# Tuning a minibinder against an 8-oxo-dGTP diphosphatase

The target, an 8-oxo-dGTP diphosphatase from Acidobacteriota, had this sequence: MREEPQDRVDIALAIPYRDGRFLVARRAEGLHLAGHWEFPGGKVEPGEEPAVAARRELTEETGLIAGELEPLVVVLHDYTEAPLRFHVFVARDPGGDVSMDSTREHKWLALEELKTLPMPAANAQMLRALRWRVGGR

The starting design, an 81-residue helical minibinder, had this one: MEEEIEKAKEEFKKVMEELEEEIKKLLDKLGPNFKAPFLPGDLGVKYFEIMEIEDDEEKLKELKKLTEEAKKALEEIKASQ

The site on the target included a strand segment from Pro71 to Val74, its neighbors Ala51 and Phe89, a helical face running from Gln125 to Trp132, and the terminal Arg137. All structures and binding changes here were predicted by computer, not observed in an experiment.

A script chose the edits, and each mutant was built on the running best and compared with it.

## The binder's first and second helices

The first mutant changed binder Leu27 to Lys, in helix 1, and Phe48 to His, in helix 2. Neither had known contacts, because the starting design could not be placed reliably on the target. The model suggested that the pair loosened binding relative to the start. The mutant's placement was just as uncertain, so no contact explained the loss, and both edits were dropped.

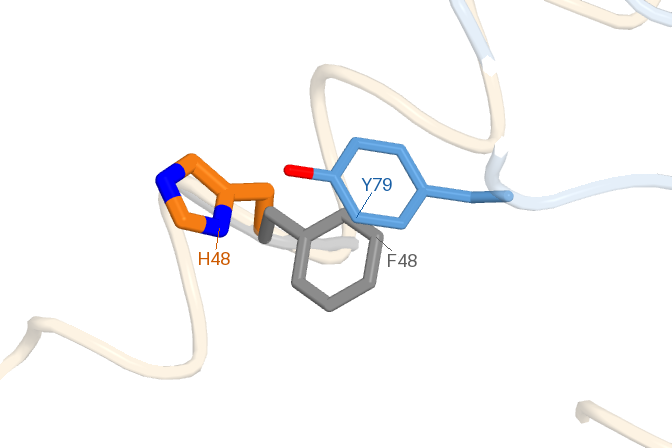
Phe48 to His near target Tyr79, with the old binder laid onto the new pose, the old side chain gray, the new one orange and the target blue. Here and below, any dashes link polar atoms that lie close in one sampled model; some don't hold up in repeat predictions, and the text doesn't count them.

The next edit was binder Gly44 to Ala, in helix 2, again with no known contacts. Swapped into the starting design, it greatly boosted predicted binding, and this mutant became the running best. The binder now had a credible pose, with Ala44 against target Trp132. The added methyl group probably gave the indole ring a small nonpolar partner, and alanine also steadies a helix better than glycine does.

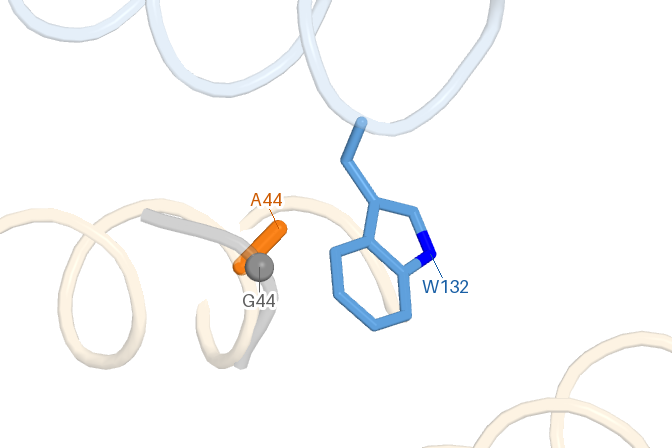
Gly44 to Ala, with target Trp132.

One turn along, binder Phe48, which lay against target Arg128, Arg131, Trp132 and Arg137, was changed to Tyr. Per the model, binding moved upward, and the edit was kept. Tyr48 retained all those partners except Arg137, so the contacts alone did not explain the gain. Tyrosine may have suited this spot because it kept a flat ring while offering a hydroxyl to polar, arginine-rich surroundings.

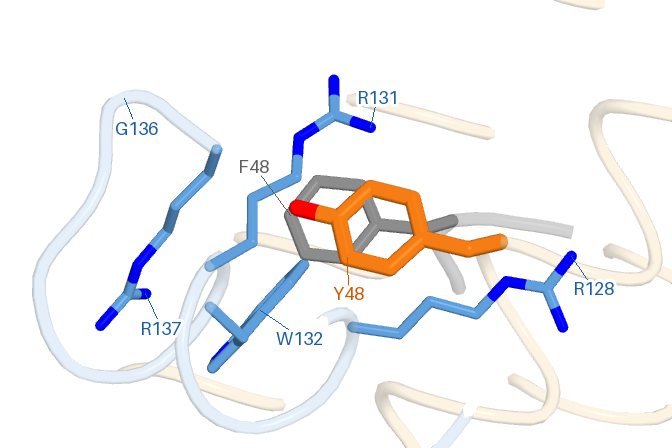
Phe48 to Tyr, with target Arg128, Arg131, Trp132 and Arg137.

## The connecting loop and the flanks of helix 2

Binder Asn33 to Tyr, in the loop after helix 1, came together with Pro37 to Ala, early in helix 2. Neither old residue touched the target consistently. The modeled complex suggested that the pair tightened binding, and both were carried forward.

Tyr33 reached target Glu49, Ala51 and Val52, while Ala37 met target Pro71. Binder Phe38 also settled onto target Pro71, Val73 and Val74, as binder Leu39 left that strand. Better coverage of this nonpolar surface was a plausible cause, though neither edit could be credited alone.

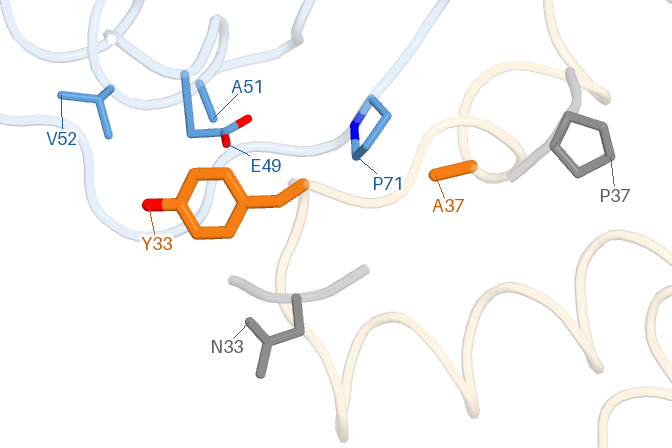
Asn33 to Tyr and Pro37 to Ala, with target Glu49, Ala51, Val52 and Pro71, and the old binder laid onto the new pose.

Another mutant combined binder Leu30 to Lys with Glu49 to Asp. Leu30, in helix 1, had no lasting contact, while Glu49, in helix 2, leaned on target Arg128 and formed a salt bridge with it. Introduced into the running best, the pair did not appreciably alter predicted binding and was not kept. Lys30 stayed clear of the target, and Asp49 held the salt bridge, although it and binder Val45 no longer packed against Arg128. The shorter acid apparently sufficed.

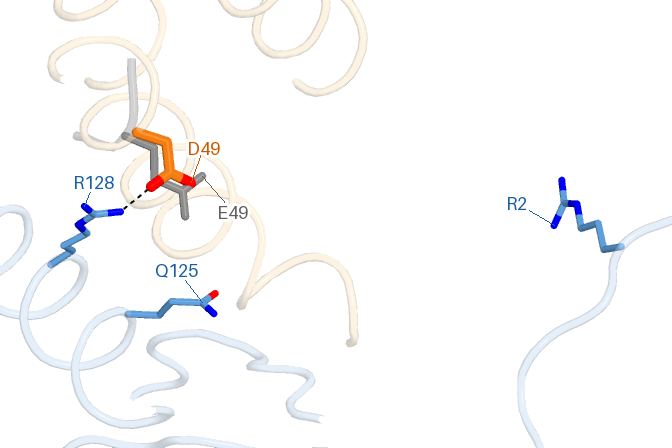
Glu49 to Asp, with target Arg2, Gln125 and Arg128.

Binder Phe12 to Leu, in helix 1, was tried with Tyr33 to Leu. Phe12 had rested on target Trp132, and Tyr33 on target Glu49, Ala51 and Val52. Per the model, binding moved sharply downward, and the mutant was discarded. Neither leucine held a contact, and binder Lys13 lost target Arg137. Leucine probably lacked the reach and flat face of the rings, but the loss could not be divided between the edits.

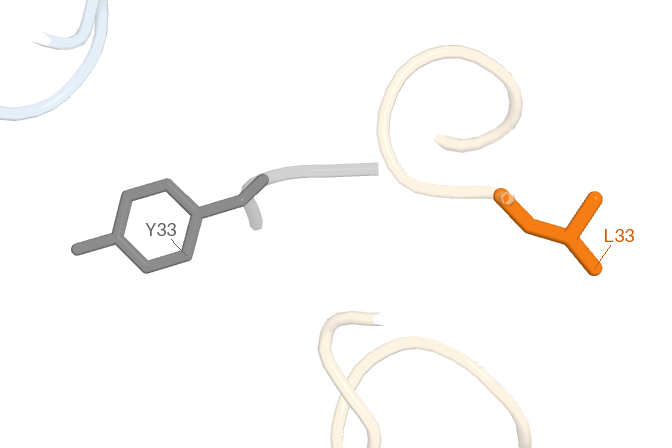
Tyr33 to Leu, with the old binder laid onto the new pose and no target residue close enough to draw.

## Around target Trp132 and its arginines

Binder Met16, another helix 1 residue touching target Trp132, was changed to Phe. The model suggested that this loosened binding greatly, and Met16 stayed. The mutant had no dependable pose. A flexible methionine could presumably mold itself around the indole where a rigid, wider ring could not.

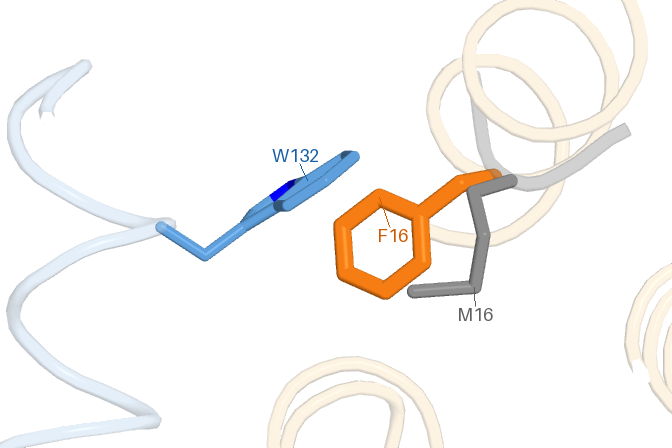
Met16 to Phe, with target Trp132.

Binder Phe12, with its ring against target Trp132, was then changed on its own to Gln. Placed in the running best, the edit severely impaired predicted binding and was rejected. The binder again could not be positioned with confidence. Together with the earlier leucine mutant, this suggested that position 12 needed a large aromatic surface.

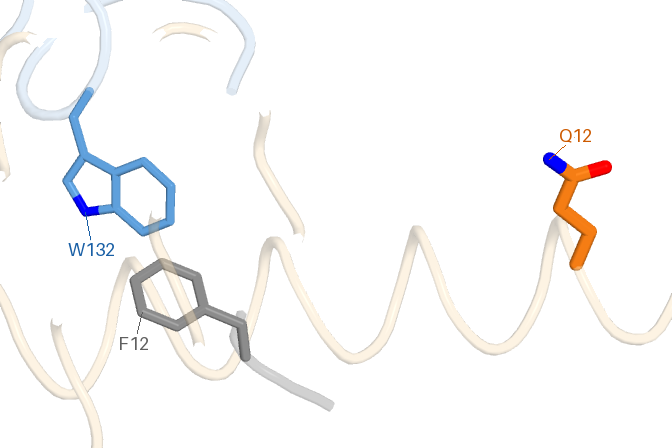
Phe12 to Gln, with target Trp132, and the mutant laid onto the earlier design's pose.

The next mutant paired binder Pro32 to Val with Tyr48 to Glu. Pro32, in the loop, had touched target Pro71, and Tyr48 had spanned target Arg128, Arg131 and Trp132. Modeled binding moved far downward, and neither edit was kept. Val32 made no stable contact, Glu48 touched only Arg128, and binder Lys13 came away from target Arg137. Either edit might have been responsible.

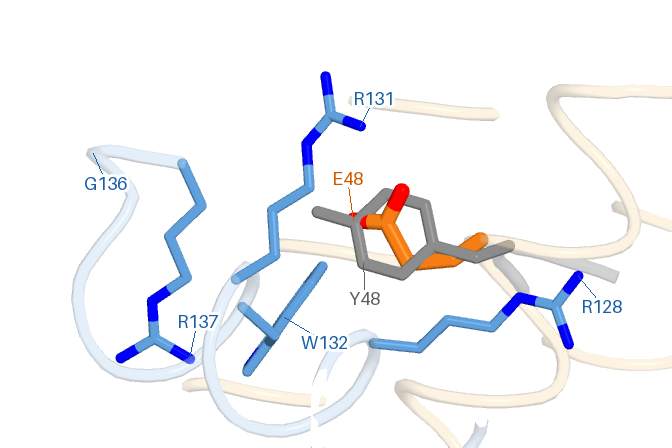
Tyr48 to Glu, from the double mutant, with target Arg128, Arg131, Trp132 and Arg137.

Binder Tyr48 to Glu was also tested alone, replacing the same ring across target Arg128, Arg131 and Trp132. The predicted complex indicated much looser binding, so Tyr48 remained. Glu48 touched both arginines and even formed a salt bridge with Arg131. However, it lost Trp132, and binder Asp42 lost its hydrogen bond to the backbone of target Val74.

This edit was therefore enough to cause a large predicted loss without Val32. An exposed salt bridge probably could not repay the loss of aromatic packing.

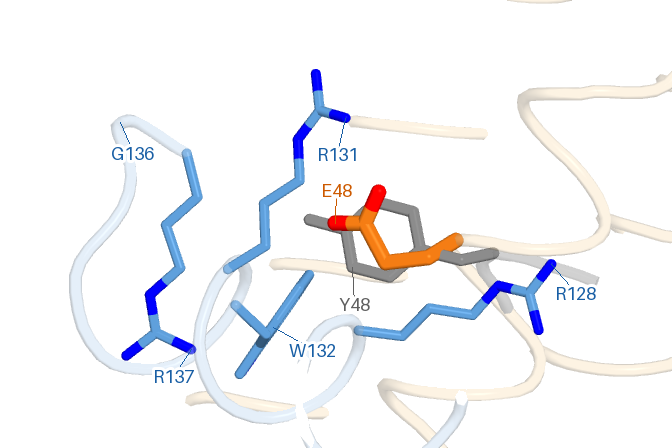
Tyr48 to Glu alone, with target Arg128, Arg131, Trp132 and Arg137.

## Surface positions and the rim

Binder Glu69, in helix 3 and without a persistent target contact, was changed to Lys. Swapped in, the edit left predicted binding about the same and was not retained. Lys69 made no regular contact either, which was probably why reversing the charge mattered so little.

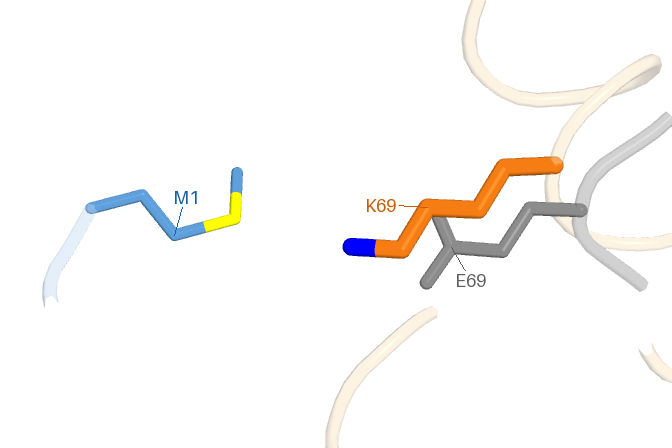
Glu69 to Lys, with target Met1.

Binder Glu20 to Leu came with Glu52 to Asp. From helix 1, Glu20 had made a hydrogen bond to target Trp132 and a salt bridge to target Arg137. From helix 2, Glu52 had paired with target Arg128. Per the model, binding moved downward, and the pair was dropped. Asp52 kept its salt bridge, whereas Leu20 only grazed Trp132. The lost polar bonds at position 20 were the likelier cause, though that edit was never isolated.

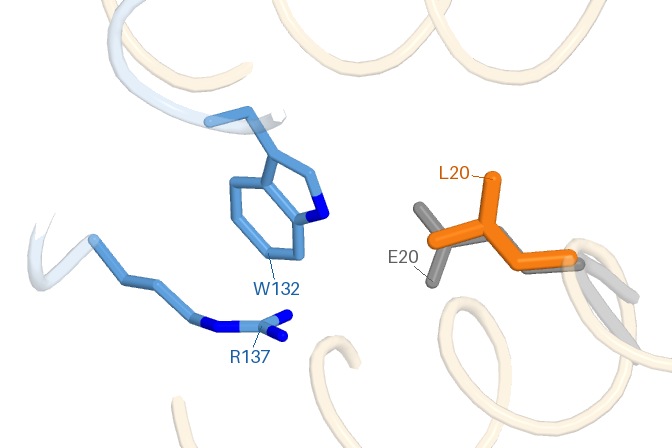
Glu20 to Leu, with target Trp132 and Arg137.

Binder Val45, in helix 2 against target Gln125, Arg128 and Ala129, was changed to Ala. The model suggested essentially unchanged binding, and the running best kept its valine. Ala45 touched only Gln125, and binder Glu49 lost its salt bridge to Arg128, but binder Phe38 gained target Leu72. Either the changes offset each other or the lost contacts had contributed little.

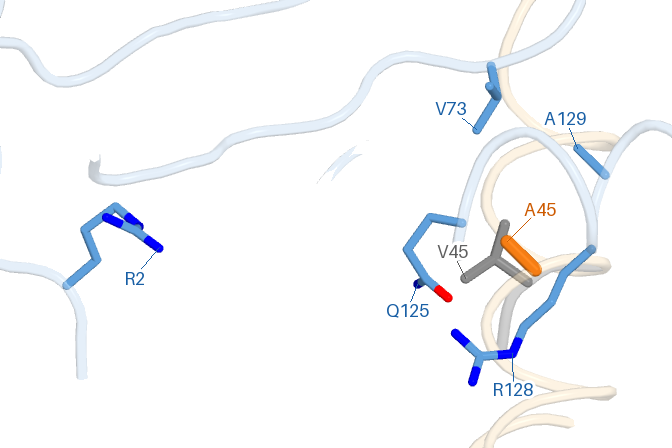
Val45 to Ala, with target Val73, Gln125, Arg128 and Ala129.

Binder Pro32 to Arg was combined with Glu62 to Lys. Pro32 had touched target Pro71, while Glu62, in helix 3, had no regular partner on the target. Added to the running best, the pair boosted predicted binding, and both edits were carried forward. Neither new residue held a target contact, so direct interactions did not explain the gain. A freer loop or a less negative binder might have helped.

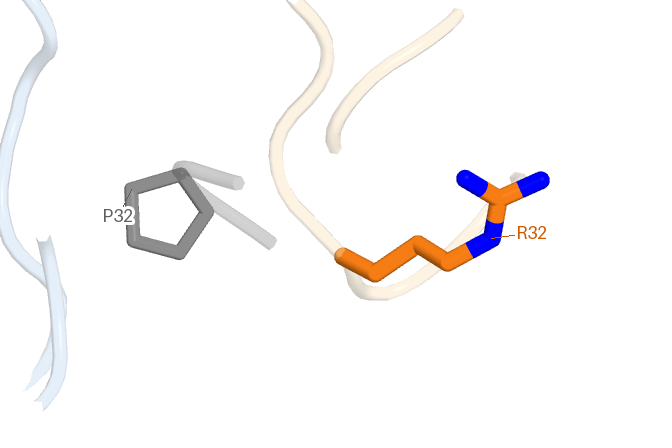
Pro32 to Arg, with the old binder laid onto the new pose and no target residue near enough to draw.

## The middle of the binding face

Binder Leu27 to Ile was paired with Ala44 to Trp. Leu27 had rested against target Pro71, and Ala44 against target Trp132. Computed binding moved steeply downward, and the mutant was set aside.

Ile27 only brushed Pro71, while Trp44 contacted target Trp132 and Arg137. Binder Glu20 and Pro40 gained packing against Trp132, and binder Val45 against target Ala129. However, binder Phe12 and Met16 lost Trp132, and Asp42 lost its bond to target Val74. The bulky ring probably pushed helix 1 off the target's tryptophan, although Ile27 may have contributed.

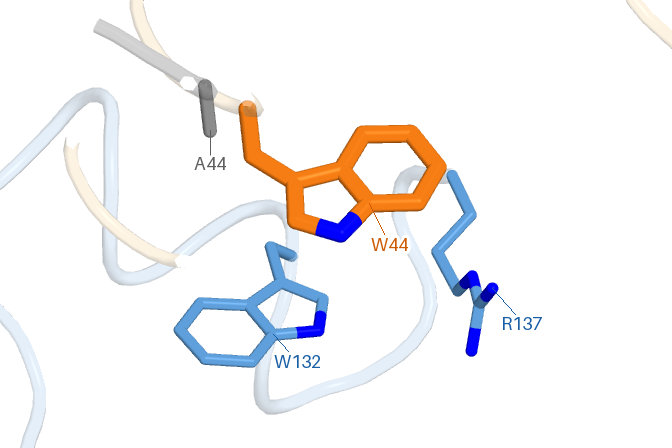
Ala44 to Trp, with target Trp132 and Arg137.

In helix 2, binder Phe38 to Ile came with Asp42 to Gln. Phe38 had covered target Pro71 through Val74 as well as Phe89, and Asp42 had hydrogen-bonded to the Val74 backbone. The model suggested that the pair loosened binding drastically, and it was discarded. No trustworthy pose remained. Isoleucine may have been too small for the patch, or the longer, neutral glutamine may have missed the backbone.

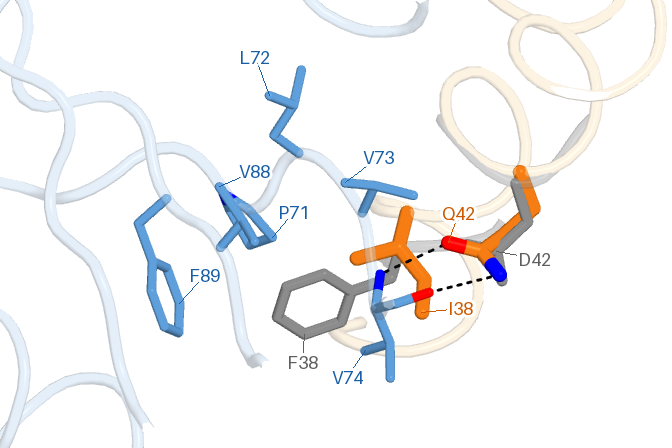
Phe38 to Ile and Asp42 to Gln, with target Pro71 through Val74, Val88 and Phe89.

Binder Gly41 to Leu was tried with Val45 to Tyr, also in helix 2. Gly41 had lightly touched target Leu72, Val73 and Ala129, and Val45 lay against target Gln125 and Arg128. Swapped into the running best, the pair badly impaired predicted binding and was not kept. The model found no reliable placement. Both edits added bulk where the helix ran close to the target, so crowding by one or both was likely.

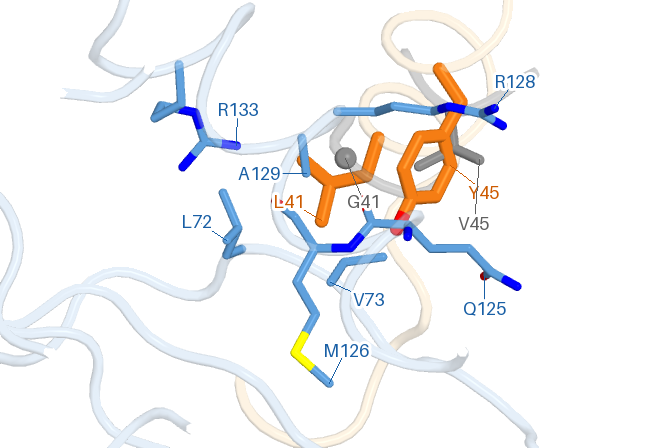
Gly41 to Leu and Val45 to Tyr, with target Leu72, Val73, Gln125, Arg128 and Ala129.

## The assembled interface

The best design overall carried Pro32 to Arg, Asn33 to Tyr, Pro37 to Ala, Gly44 to Ala, Phe48 to Tyr and Glu62 to Lys. It had a confidently modeled interface and far better predicted binding than the start.

Its sequence was: MEEEIEKAKEEFKKVMEELEEEIKKLLDKLGRYFKAAFLPGDLAVKYYEIMEIEDDEEKLKKLKKLTEEAKKALEEIKASQ

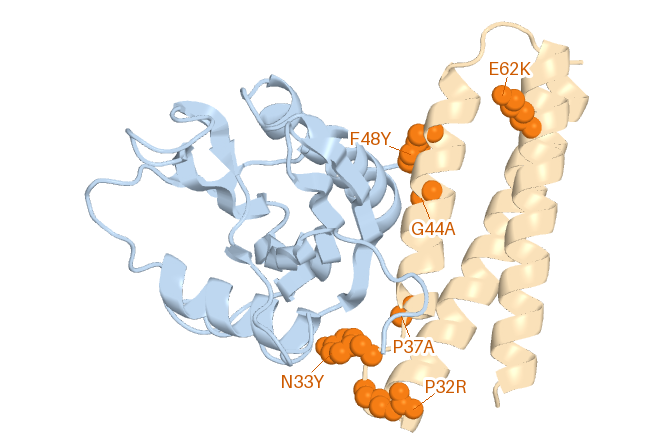
The final complex, with the target pale blue, the binder pale orange and the side chains that differ from the start as orange spheres.

The predictions favored a close-fitting cluster around target Trp132. On the binder, this meant an aromatic Phe12, a flexible Met16, a small Ala44 and a Tyr48 that also lay across target Arg128 and Arg131. Binder Tyr47, never edited, joined the cluster. At its edge, binder Glu20 bonded to target Trp132 and Arg137, and Lys13 touched Arg137.

Around target Pro71, the predictions favored nonpolar cover from binder Leu27, Tyr33, Ala37 and Phe38, with Asp42 bonding to the target's Val74 backbone. In the final model, Tyr33 lay against target Ala51, Leu69, Pro71 and Phe89 and hydrogen-bonded to the Leu69 backbone. The evidence for these positions came only from paired edits.

Binder positions 49 and 52 offered acids to target Arg128, and position 45 tolerated either valine or alanine. The predictions argued against trading the ring at binder position 12 or 48 for a polar side chain, even one that gained a salt bridge, and against a rigid ring at 16. With less certainty, they also disfavored removing the acid at 20 and adding bulk at 41, 44 or 45.